Designing a minibinder against an Amycolatopsis SAP domain-containing protein

The target is a SAP domain-containing protein from Amycolatopsis.

Target sequence: MDLVWLKGEGGAVRRYALPLHETIAERVERGDITRVNKDGTPYVESAEPARLKPKQKLQAEARELGVDDSGTADEITARIDARRELLTQAAELGVETEGSDDEIRARIDEKLAQ

Starting binder sequence: GLRTWRNRIPFKDPKTGKIKTRGVMVIASEKDGELRVQIILDPPDDDDDELDAYFIKELMKKGKTVKDFEALFKKYQ

Folding the sequences together gives this model.
């Protein structure tokens, strides 16, 4: 269940369940309803939470994705990003994601040569 | 078709077993037999994200049509 804090046209801050009904989504798009934090301060999306993650969280993500969780936080992040990009590309091309990254890459390369 | 209801709705807190109320507004419309719903919670007295998610899930179990929500919100007037 995904929930967001929105500030309505009268200034009231309430919690909305996602996905938004189209009438609410239209008001958000045109700026009549704005996304805020719980305390009513402006919500900021420009900073990605992954850049502030503790190393332990990165290692847990690595283990879930089946990549090496050793090394620096930067090295672990690079492996996570590479694996996710590979799986995303595989899904876009409709190739199977079973097996090693090398096997997945080979399927991707074969599909692209067609 | 857009309908709106607002009331304080009772629910059982699953962690404590106590009956609580939550201020909620429901906006609903039906298009081609599909109910499209916006659940909007009033600001809570306490900060419990899990309880808010639980409350919404329980509410959506009870409300499958506009008539369901109308009956539900009339019950607590």
């Amino acid at each position: 269940m995904d929930l967001v804090w929105l500030k309505g046209e009268g200034g009231a801050v309430r919690r909305y369940a996602l996905p938004l009904h189209e009438t609410i989504a239209e008001r958000v798009e045109r700026g009549d309803i704005t996304r805020v934090n719980k305390d009513g301060t402006p919500y900021v999306e420009s900073a990605e939470p992954a850049r502030l993650k503790p190393k332990q969280k990165l290692q847990a993500e690595a283990r879930e994705l089946g990549v090496d969780d050793s090394g620096t936080a930067d090295e672990i992040t690079a492996r996570i990003d590479a694996r996710r990009e590979l799986l995303t590309q595989a899904a876009e091309l409709g190739v199977e994601t079973e097996g090693s990254d090398d096997e997945i890459r080979a399927r991707i390369d074969e599909k692209l040569a067609q | 078709g857009l309908r709106t209801w607002r009331n304080r709705i009772p629910f059982k807190d699953p962690k404590t077993g106590k009956i609580k109320t939550r201020g909620v507004m429901v906006i609903a419309s039906e298009k081609d037999g599909e109910l499209r719903v916006q659940i909007i919670l009033d600001p809570p007295d306490d900060d419990d994200d899990e309880l808010d998610a639980y409350f919404i899930k329980e509410l959506m179990k009870k409300g499958k049509t506009v008539k369901d929500f109308e009956a539900l919100f009339k019950k607590y007037q």

Every structure and binding effect here is predicted by computer, not measured.

The binder's Arg6 sits near the like-charged target Arg14, its Ile40 packs against target Arg14 and Tyr16, and its Asp47 pairs with target Lys38. With Arg6His + Ile40Glu + Asp47Glu, would it be predicted to hold on more firmly?

Result: No, far less firmly, so the starting design remains the running best. His6 hardly reaches the target, Glu47 keeps the salt bridge, and Glu40 adds a salt bridge to target Arg14 and a hydrogen bond to Tyr16. These favorable-looking contacts do not explain the loss.

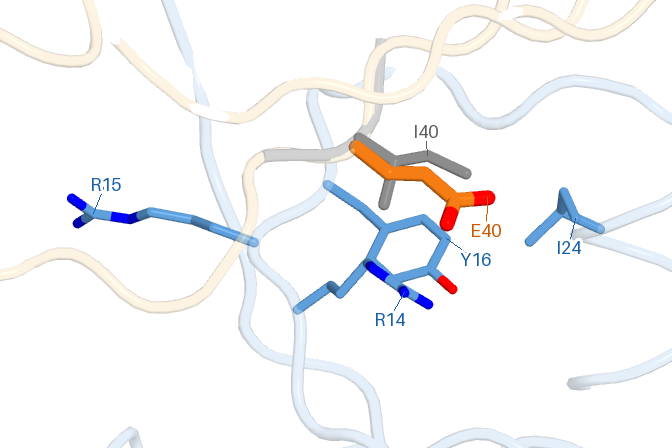
Ile40Glu is shown by target Arg14, Arg15, Tyr16 and Ile24, with the old side chain gray, the new one orange and target residues blue. Throughout, dashed lines are the polar contacts of just the one model drawn; the text goes by what most predictions agree on, which may be fewer bonds.

On the binder's third strand, Arg36 pairs with target Glu22, and Leu41, next to Ile40, bonds backbone to backbone with target Arg15. Does Arg36Asp + Ile40Leu + Leu41Asp make a stronger predicted partner?

Result: No, a much weaker one, with no reliable bound structure. Asp36 may repel target Glu22, and aspartate generally suits strands poorly.

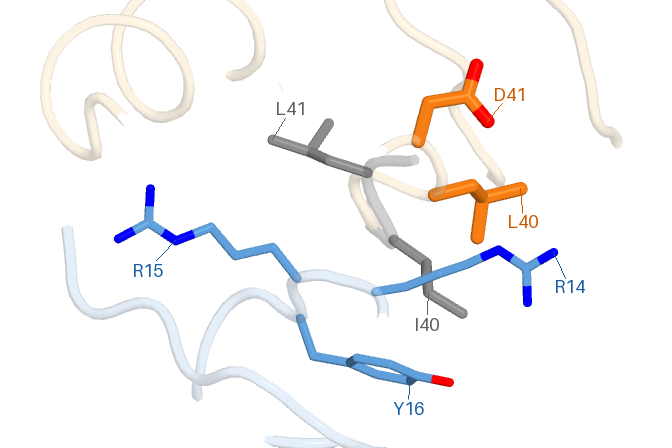
Ile40Leu + Leu41Asp is overlaid on the earlier pose, by target Arg14, Arg15 and Tyr16.

Ile56, in the binder's first helix, rests on target Met1 and Leu3. Is Arg6Tyr + Leu41Arg + Ile56Phe, which also alters the neighbors of target Arg14 and Arg15, predicted to harm binding?

Result: Yes, it is likely harmful. Tyr6 makes no lasting contact, while Phe56 extends to target Ala17. Arg41 keeps the backbone bond but brings positive charge near target Arg15, a plausible cost.

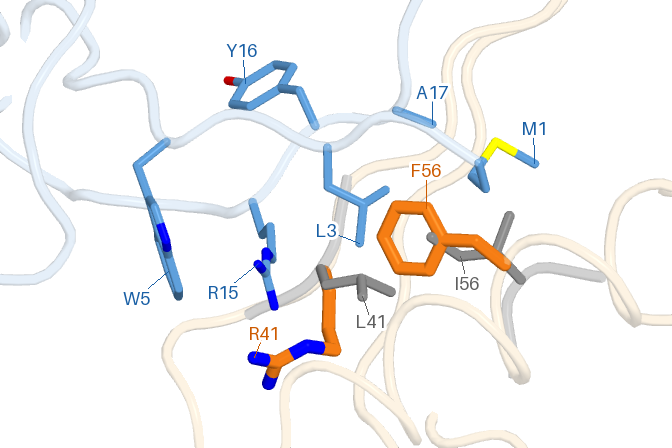
Ile56Phe + Leu41Arg is shown by target Met1, Leu3, Arg15 and Ala17.

Binder Leu2 grazes target His21, and Asp52, one helical turn from Ile56, forms a salt bridge with target Arg15. Would Leu2Gln + Asp52Val + Ile56Phe tighten the modelled grip?

Result: No, it loosens greatly, and the binder has no clear placement. Valine cannot pair with arginine, which may contribute.

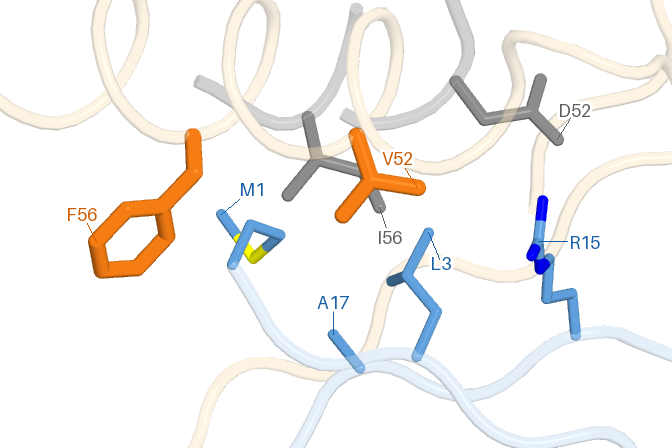
Ile56Phe + Asp52Val is overlaid on the earlier pose, by target Met1, Leu3, Arg15 and Ala17.

Binder Gln38 lies against target Tyr16, Leu20, His21 and Ile24 and hydrogen-bonds to the backbone of Ala17 and His21. Binder Asp49 and Asp52 both pair with target Arg15. Is Gln38Tyr + Asp49Glu + Asp52Gln expected to make a stronger partner?

Result: No, a far weaker one, whose position is uncertain. Tyrosine probably cannot reproduce glutamine's bonds, and Gln52 gives up a charge.

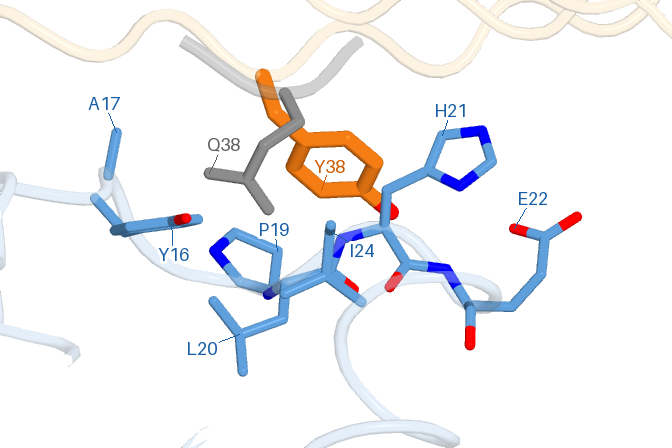
Gln38Tyr is overlaid on the earlier pose, by target Tyr16, Ala17, Leu20 and His21.

Is Arg6Trp + Ile40Glu + Asp52Glu, which changes two binder residues beside target Arg14 and a partner of Arg15, predicted to be harmful?

Result: Yes, very, and no trustworthy complex emerges. Both designs containing Glu40 fare badly, hinting that this site prefers a nonpolar side chain, though neither tests it alone.

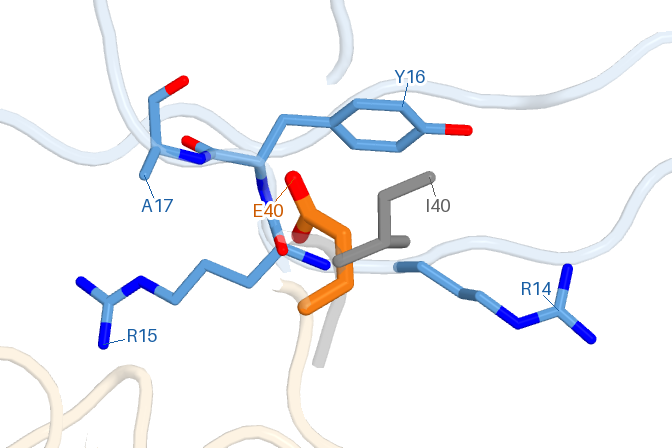
Ile40Glu is overlaid on the earlier pose, by target Arg14, Arg15 and Tyr16.

The binder's loop residue Pro44 rests on target Trp5, its Asp49 pairs with target Arg15, and its helical Lys57 lies against target Met1. Would Pro44Ser + Asp49Glu + Lys57Glu give a firmer predicted hold?

Result: Yes, and all three mutations enter the running best. Ser44 makes a backbone hydrogen bond to target Lys38, Glu49 keeps its salt bridge, and Glu57 only brushes target Met1. Binder Pro43 takes over target Trp5, and binder Asp47 switches its salt bridge from target Lys38 to Arg15. Binder Gln38 and Ile56 lose touch with target Ile24 and Leu3, respectively. The rearranged loop may account for the gain, but no mutation can be credited alone.

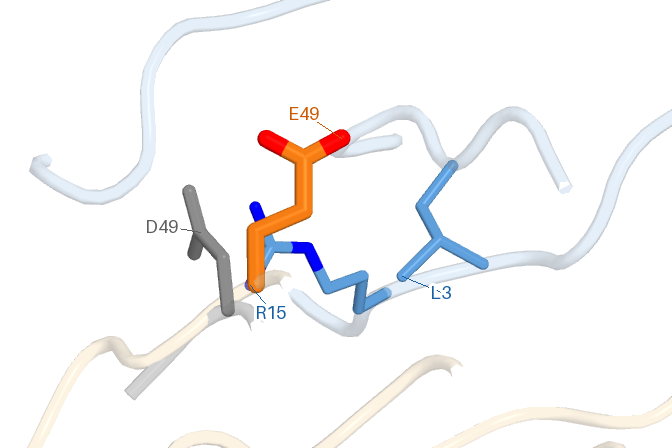
Asp49Glu is shown by target Leu3 and Arg15.

Binder Arg36 and Glu49 pair with target Glu22 and Arg15, and binder Ile56 now rests on target Met1 and Ala17. Does Arg36Lys + Glu49Lys + Ile56Thr make a stronger predicted partner?

Result: No, a roughly equivalent one, and it is not kept. Both salt bridges go, and Thr56 packs only on target Met1, which binder Ala53 and Glu57 now also engage. Either those bridges are dispensable or the new contacts compensate.

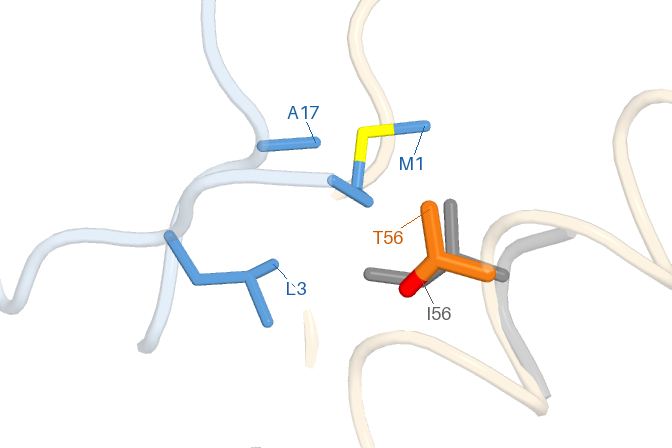
Ile56Thr is shown by target Met1, Leu3 and Ala17.

Binder Val37 and Asp48 just graze target His21 and Arg15, whereas Ile40 packs on target Arg14 and Tyr16. Is Val37Tyr + Ile40Val + Asp48Tyr expected to hurt binding?

Result: Yes, it probably does. Neither tyrosine gains a real contact, and Val40 keeps the same partners. Binder Asp47 loses its hold on target Arg15 and Lys38, suggesting a disturbed loop.

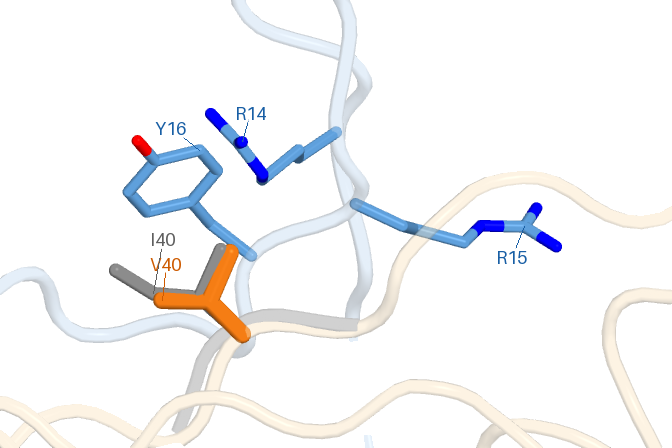
Ile40Val is shown by target Arg14, Arg15 and Tyr16.

In that loop, Pro43 rests on target Trp5, Asp47 contacts target Arg15 and Lys38, and Asp48 skims Arg15. Would Pro43Glu + Asp47Val + Asp48Tyr be predicted to hold more firmly?

Result: No, much less firmly. Glu43 scarcely meets target Trp5, and Val47 and Tyr48 make no stable contact. Binder Glu49 also loses its salt bridge, and Ile56 its packing on target Ala17. Losing both proline packing and acidic partners for target Arg15 is a likely cause.

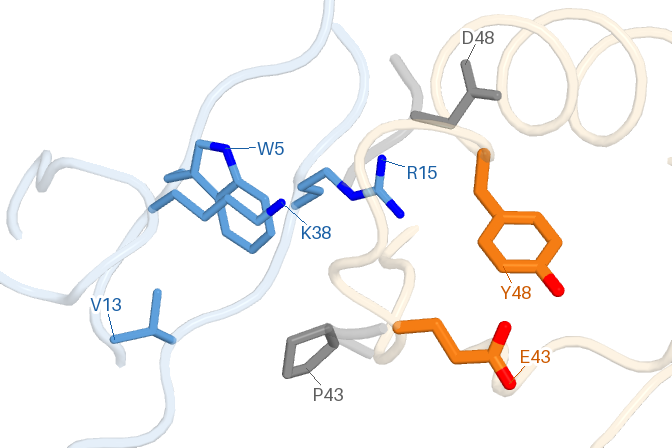
Pro43Glu + Asp48Tyr is shown by target Trp5, Val13, Arg15 and Lys38.

Binder Arg6 lies near target Arg14, Lys31 makes no consistent contact, and Asp52 packs and pairs with target Arg15. Is Arg6Asp + Lys31Arg + Asp52Arg a stronger partner in the prediction?

Result: No, a much weaker one, lacking a dependable pose. Arg52 would face another arginine. Yet even the design with Glu52 did badly, so aspartate's length may matter along with its charge.

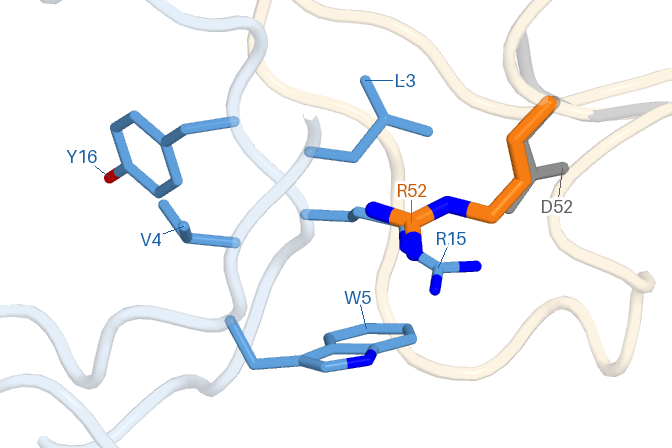
Asp52Arg is overlaid on the earlier pose, by target Leu3, Trp5 and Arg15.

Binder Leu2 and Val37 lightly touch target His21, while binder Gln38 bonds to the target's backbone. Is Leu2Asn + Val37Tyr + Gln38Arg predicted to damage binding?

Result: Yes, severely, leaving the binding mode unresolved. Arginine's long, charged side chain may not fit where the glutamine amide does.

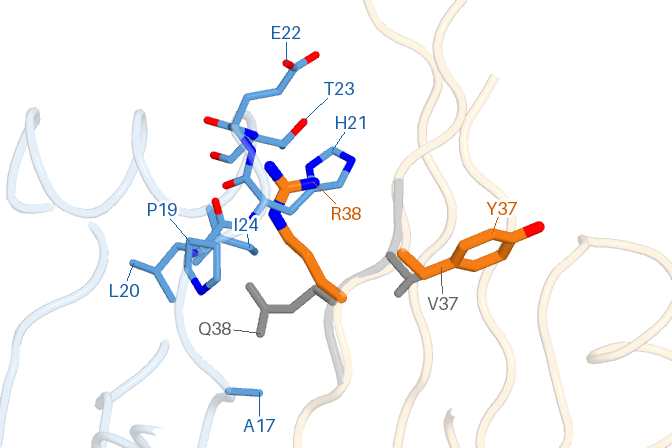
Gln38Arg + Val37Tyr is overlaid on the earlier pose, by target Ala17, Leu20, His21 and Ile24.

Binder Arg36 pairs with target Glu22, Ala53 grazes target Met1 and Leu3, and Ile56 rests on target Met1 and Ala17. Would Arg36Asn + Ala53Gly + Ile56Tyr firm up the computed hold?

Result: No, it weakens. Tyr56 adds target Leu3 and a bond to the Arg15 backbone, but Asn36 loses its salt bridge, and binder Asp47 and Glu49 each lose a contact with target Arg15. Gly53 hardly touches the target and may destabilize the helix.

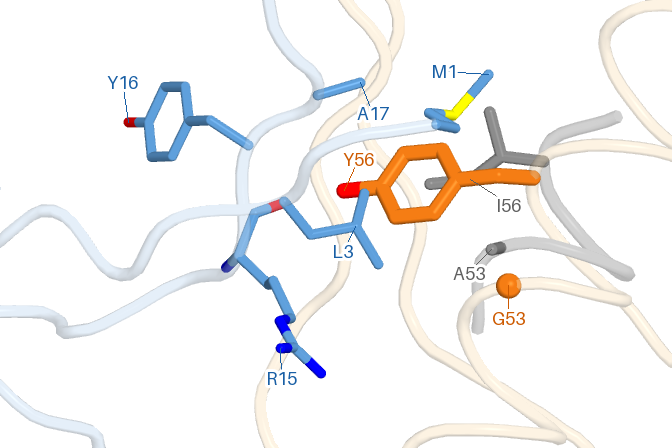
Ile56Tyr + Ala53Gly is shown by target Met1, Leu3, Arg15 and Ala17.

Binder Ser29, on the second strand, hydrogen-bonds to target His21, Arg36 pairs with target Glu22, and Ile39 bonds backbone to backbone with target Ala17. Does Ser29Gln + Arg36Pro + Ile39Leu make a stronger modelled partner?

Result: No, a weaker one. Leu39 keeps its bond, and packing on target Met1 and Arg14 grows elsewhere, but Gln29 and Pro36 lose their polar contacts. Proline may also distort the strand.

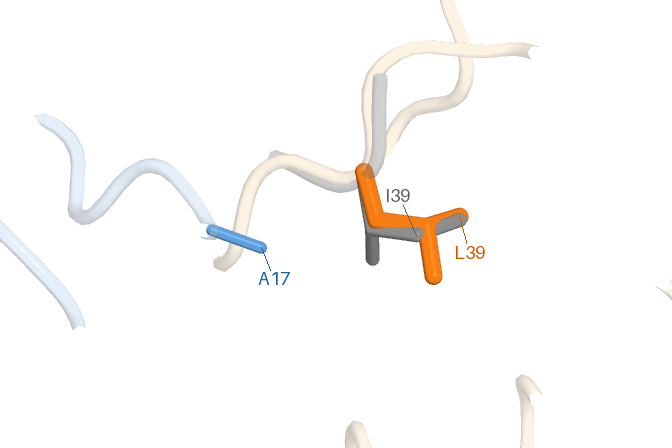
Ile39Leu is shown by target Ala17.

Binder Leu2 skims target His21 and Thr23, while binder Gln38 and Ile40 both lie against target Tyr16. Is Leu2Tyr + Gln38Asn + Ile40Trp expected to be harmful?

Result: Yes, greatly, with no convincing docked arrangement. Asparagine may be too short to reach the target's backbone, and tryptophan too bulky.

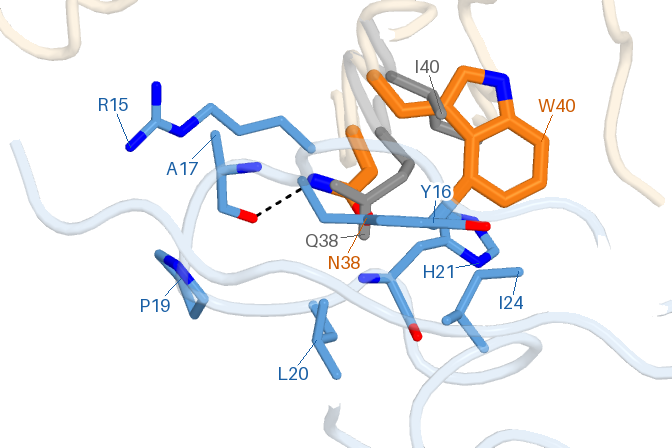
Gln38Asn + Ile40Trp is overlaid on the earlier pose, by target Tyr16, Ala17, Leu20 and His21.

Binder Gln38, Ile40 and Leu41 run along the target strand from Arg14 to Ala17. Would Gln38Glu + Ile40Leu + Leu41Ala give a firmer predicted grip?

Result: No, a far looser one, again without a reliable pose. Glutamate matches glutamine's size but cannot donate a hydrogen bond. Every design replacing Gln38 has fared this way, suggesting that both reach and amide chemistry matter.

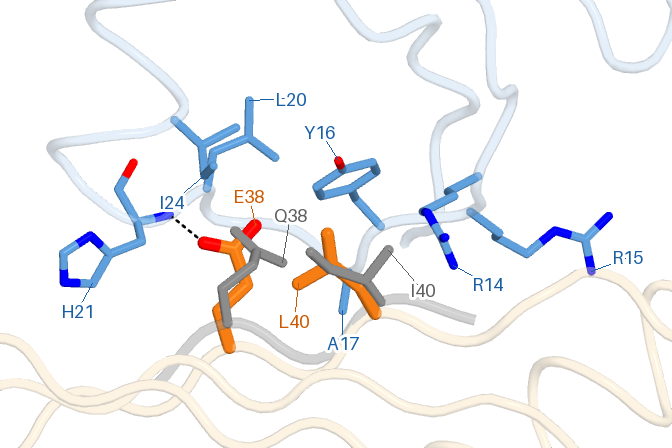
Gln38Glu + Ile40Leu is overlaid on the earlier pose, by target Arg14, Tyr16, Ala17 and His21.

Binder Leu2 brushes target His21 and Thr23, Arg6 sits near target Arg14, and Leu41 bonds to the backbone of target Arg15. Is Leu2Val + Arg6Glu + Leu41Phe predicted to be a stronger partner?

Result: No, a weaker one. Val2 loses contact, Glu6 pairs with target Arg14, and Phe41 adds packing on target Leu3. Binder Asp47 gains contacts, but Asp42 loses its salt bridge to target Arg14, Ser44 its bond to target Lys38, and Glu49 its packing on target Arg15. The new bridge may merely displace an existing one.

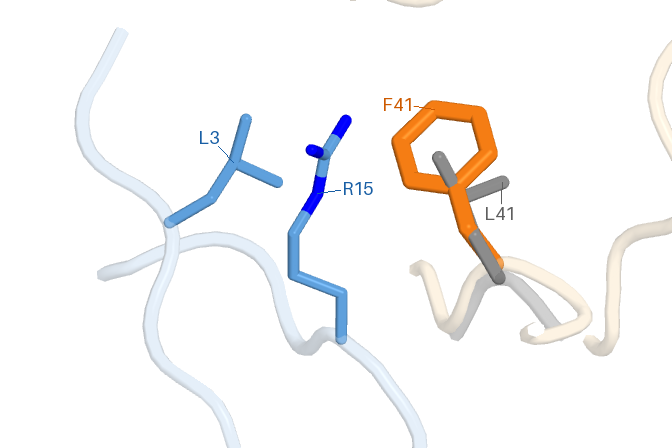
Leu41Phe is shown by target Leu3 and Arg15.

Binder Ser29 bonds to target His21, Ala53 grazes target Met1 and Leu3, and the loop residue Gly63 has no regular contact. Is Ser29Asp + Ala53Lys + Gly63Asn predicted to harm binding?

Result: No, it is likely beneficial and becomes the running best. Asp29 keeps the hydrogen bond, Lys53 packs on target Met1 and Leu3, and Asn63 stays out of the interface. Binder Arg36 and Glu57 gain packing on target His21 and Met1, respectively. Lysine's long hydrocarbon stem may cover the nonpolar patch better than alanine, though its share is not isolated.

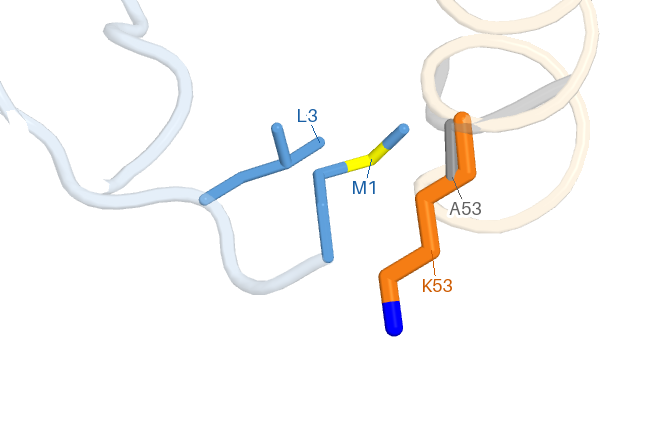
Ala53Lys is shown by target Met1 and Leu3.

The best design overall carries Ser29Asp + Pro44Ser + Asp49Glu + Ala53Lys + Lys57Glu + Gly63Asn. It is predicted to bind far better than the start, with a confidently modelled interface.

Final binder sequence: GLRTWRNRIPFKDPKTGKIKTRGVMVIADEKDGELRVQIILDPSDDDDEELDKYFIEELMKKNKTVKDFEALFKKYQ

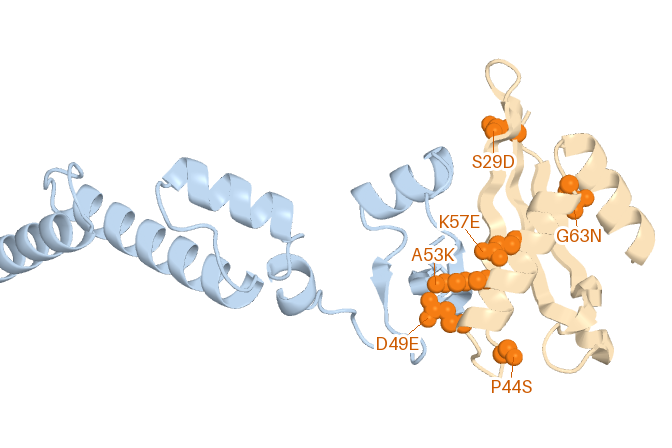
The final complex has the target in pale blue, the binder in pale orange and the changed side chains as orange spheres.

What does this target want from a binder? Mutations always came in groups, so single-position preferences are inferences. The predictions favor a strand whose positions 39 and 41 bond to the backbone of target Ala17 and Arg15, with glutamine at 38 for further backbone bonds and isoleucine at 40 against target Arg14 and Tyr16. They favor acidic partners for the target's arginines: binder Asp42 for Arg14, and Asp47, Glu49 and especially Asp52 for Arg15. Binder Pro43 covers target Trp5, side chains with hydrocarbon surface at 53 and 56 cover target Met1 and Leu3, and a short hydrogen-bonding residue at 29 meets target His21.

The predictions argue against replacing binder Gln38, Ile40 or Asp52, stripping acids from the loop, or putting proline in the binding strand. Designs with aromatics at 41 or 56, or new salt bridges to target Arg14, were predicted to bind less well even where they gained contacts.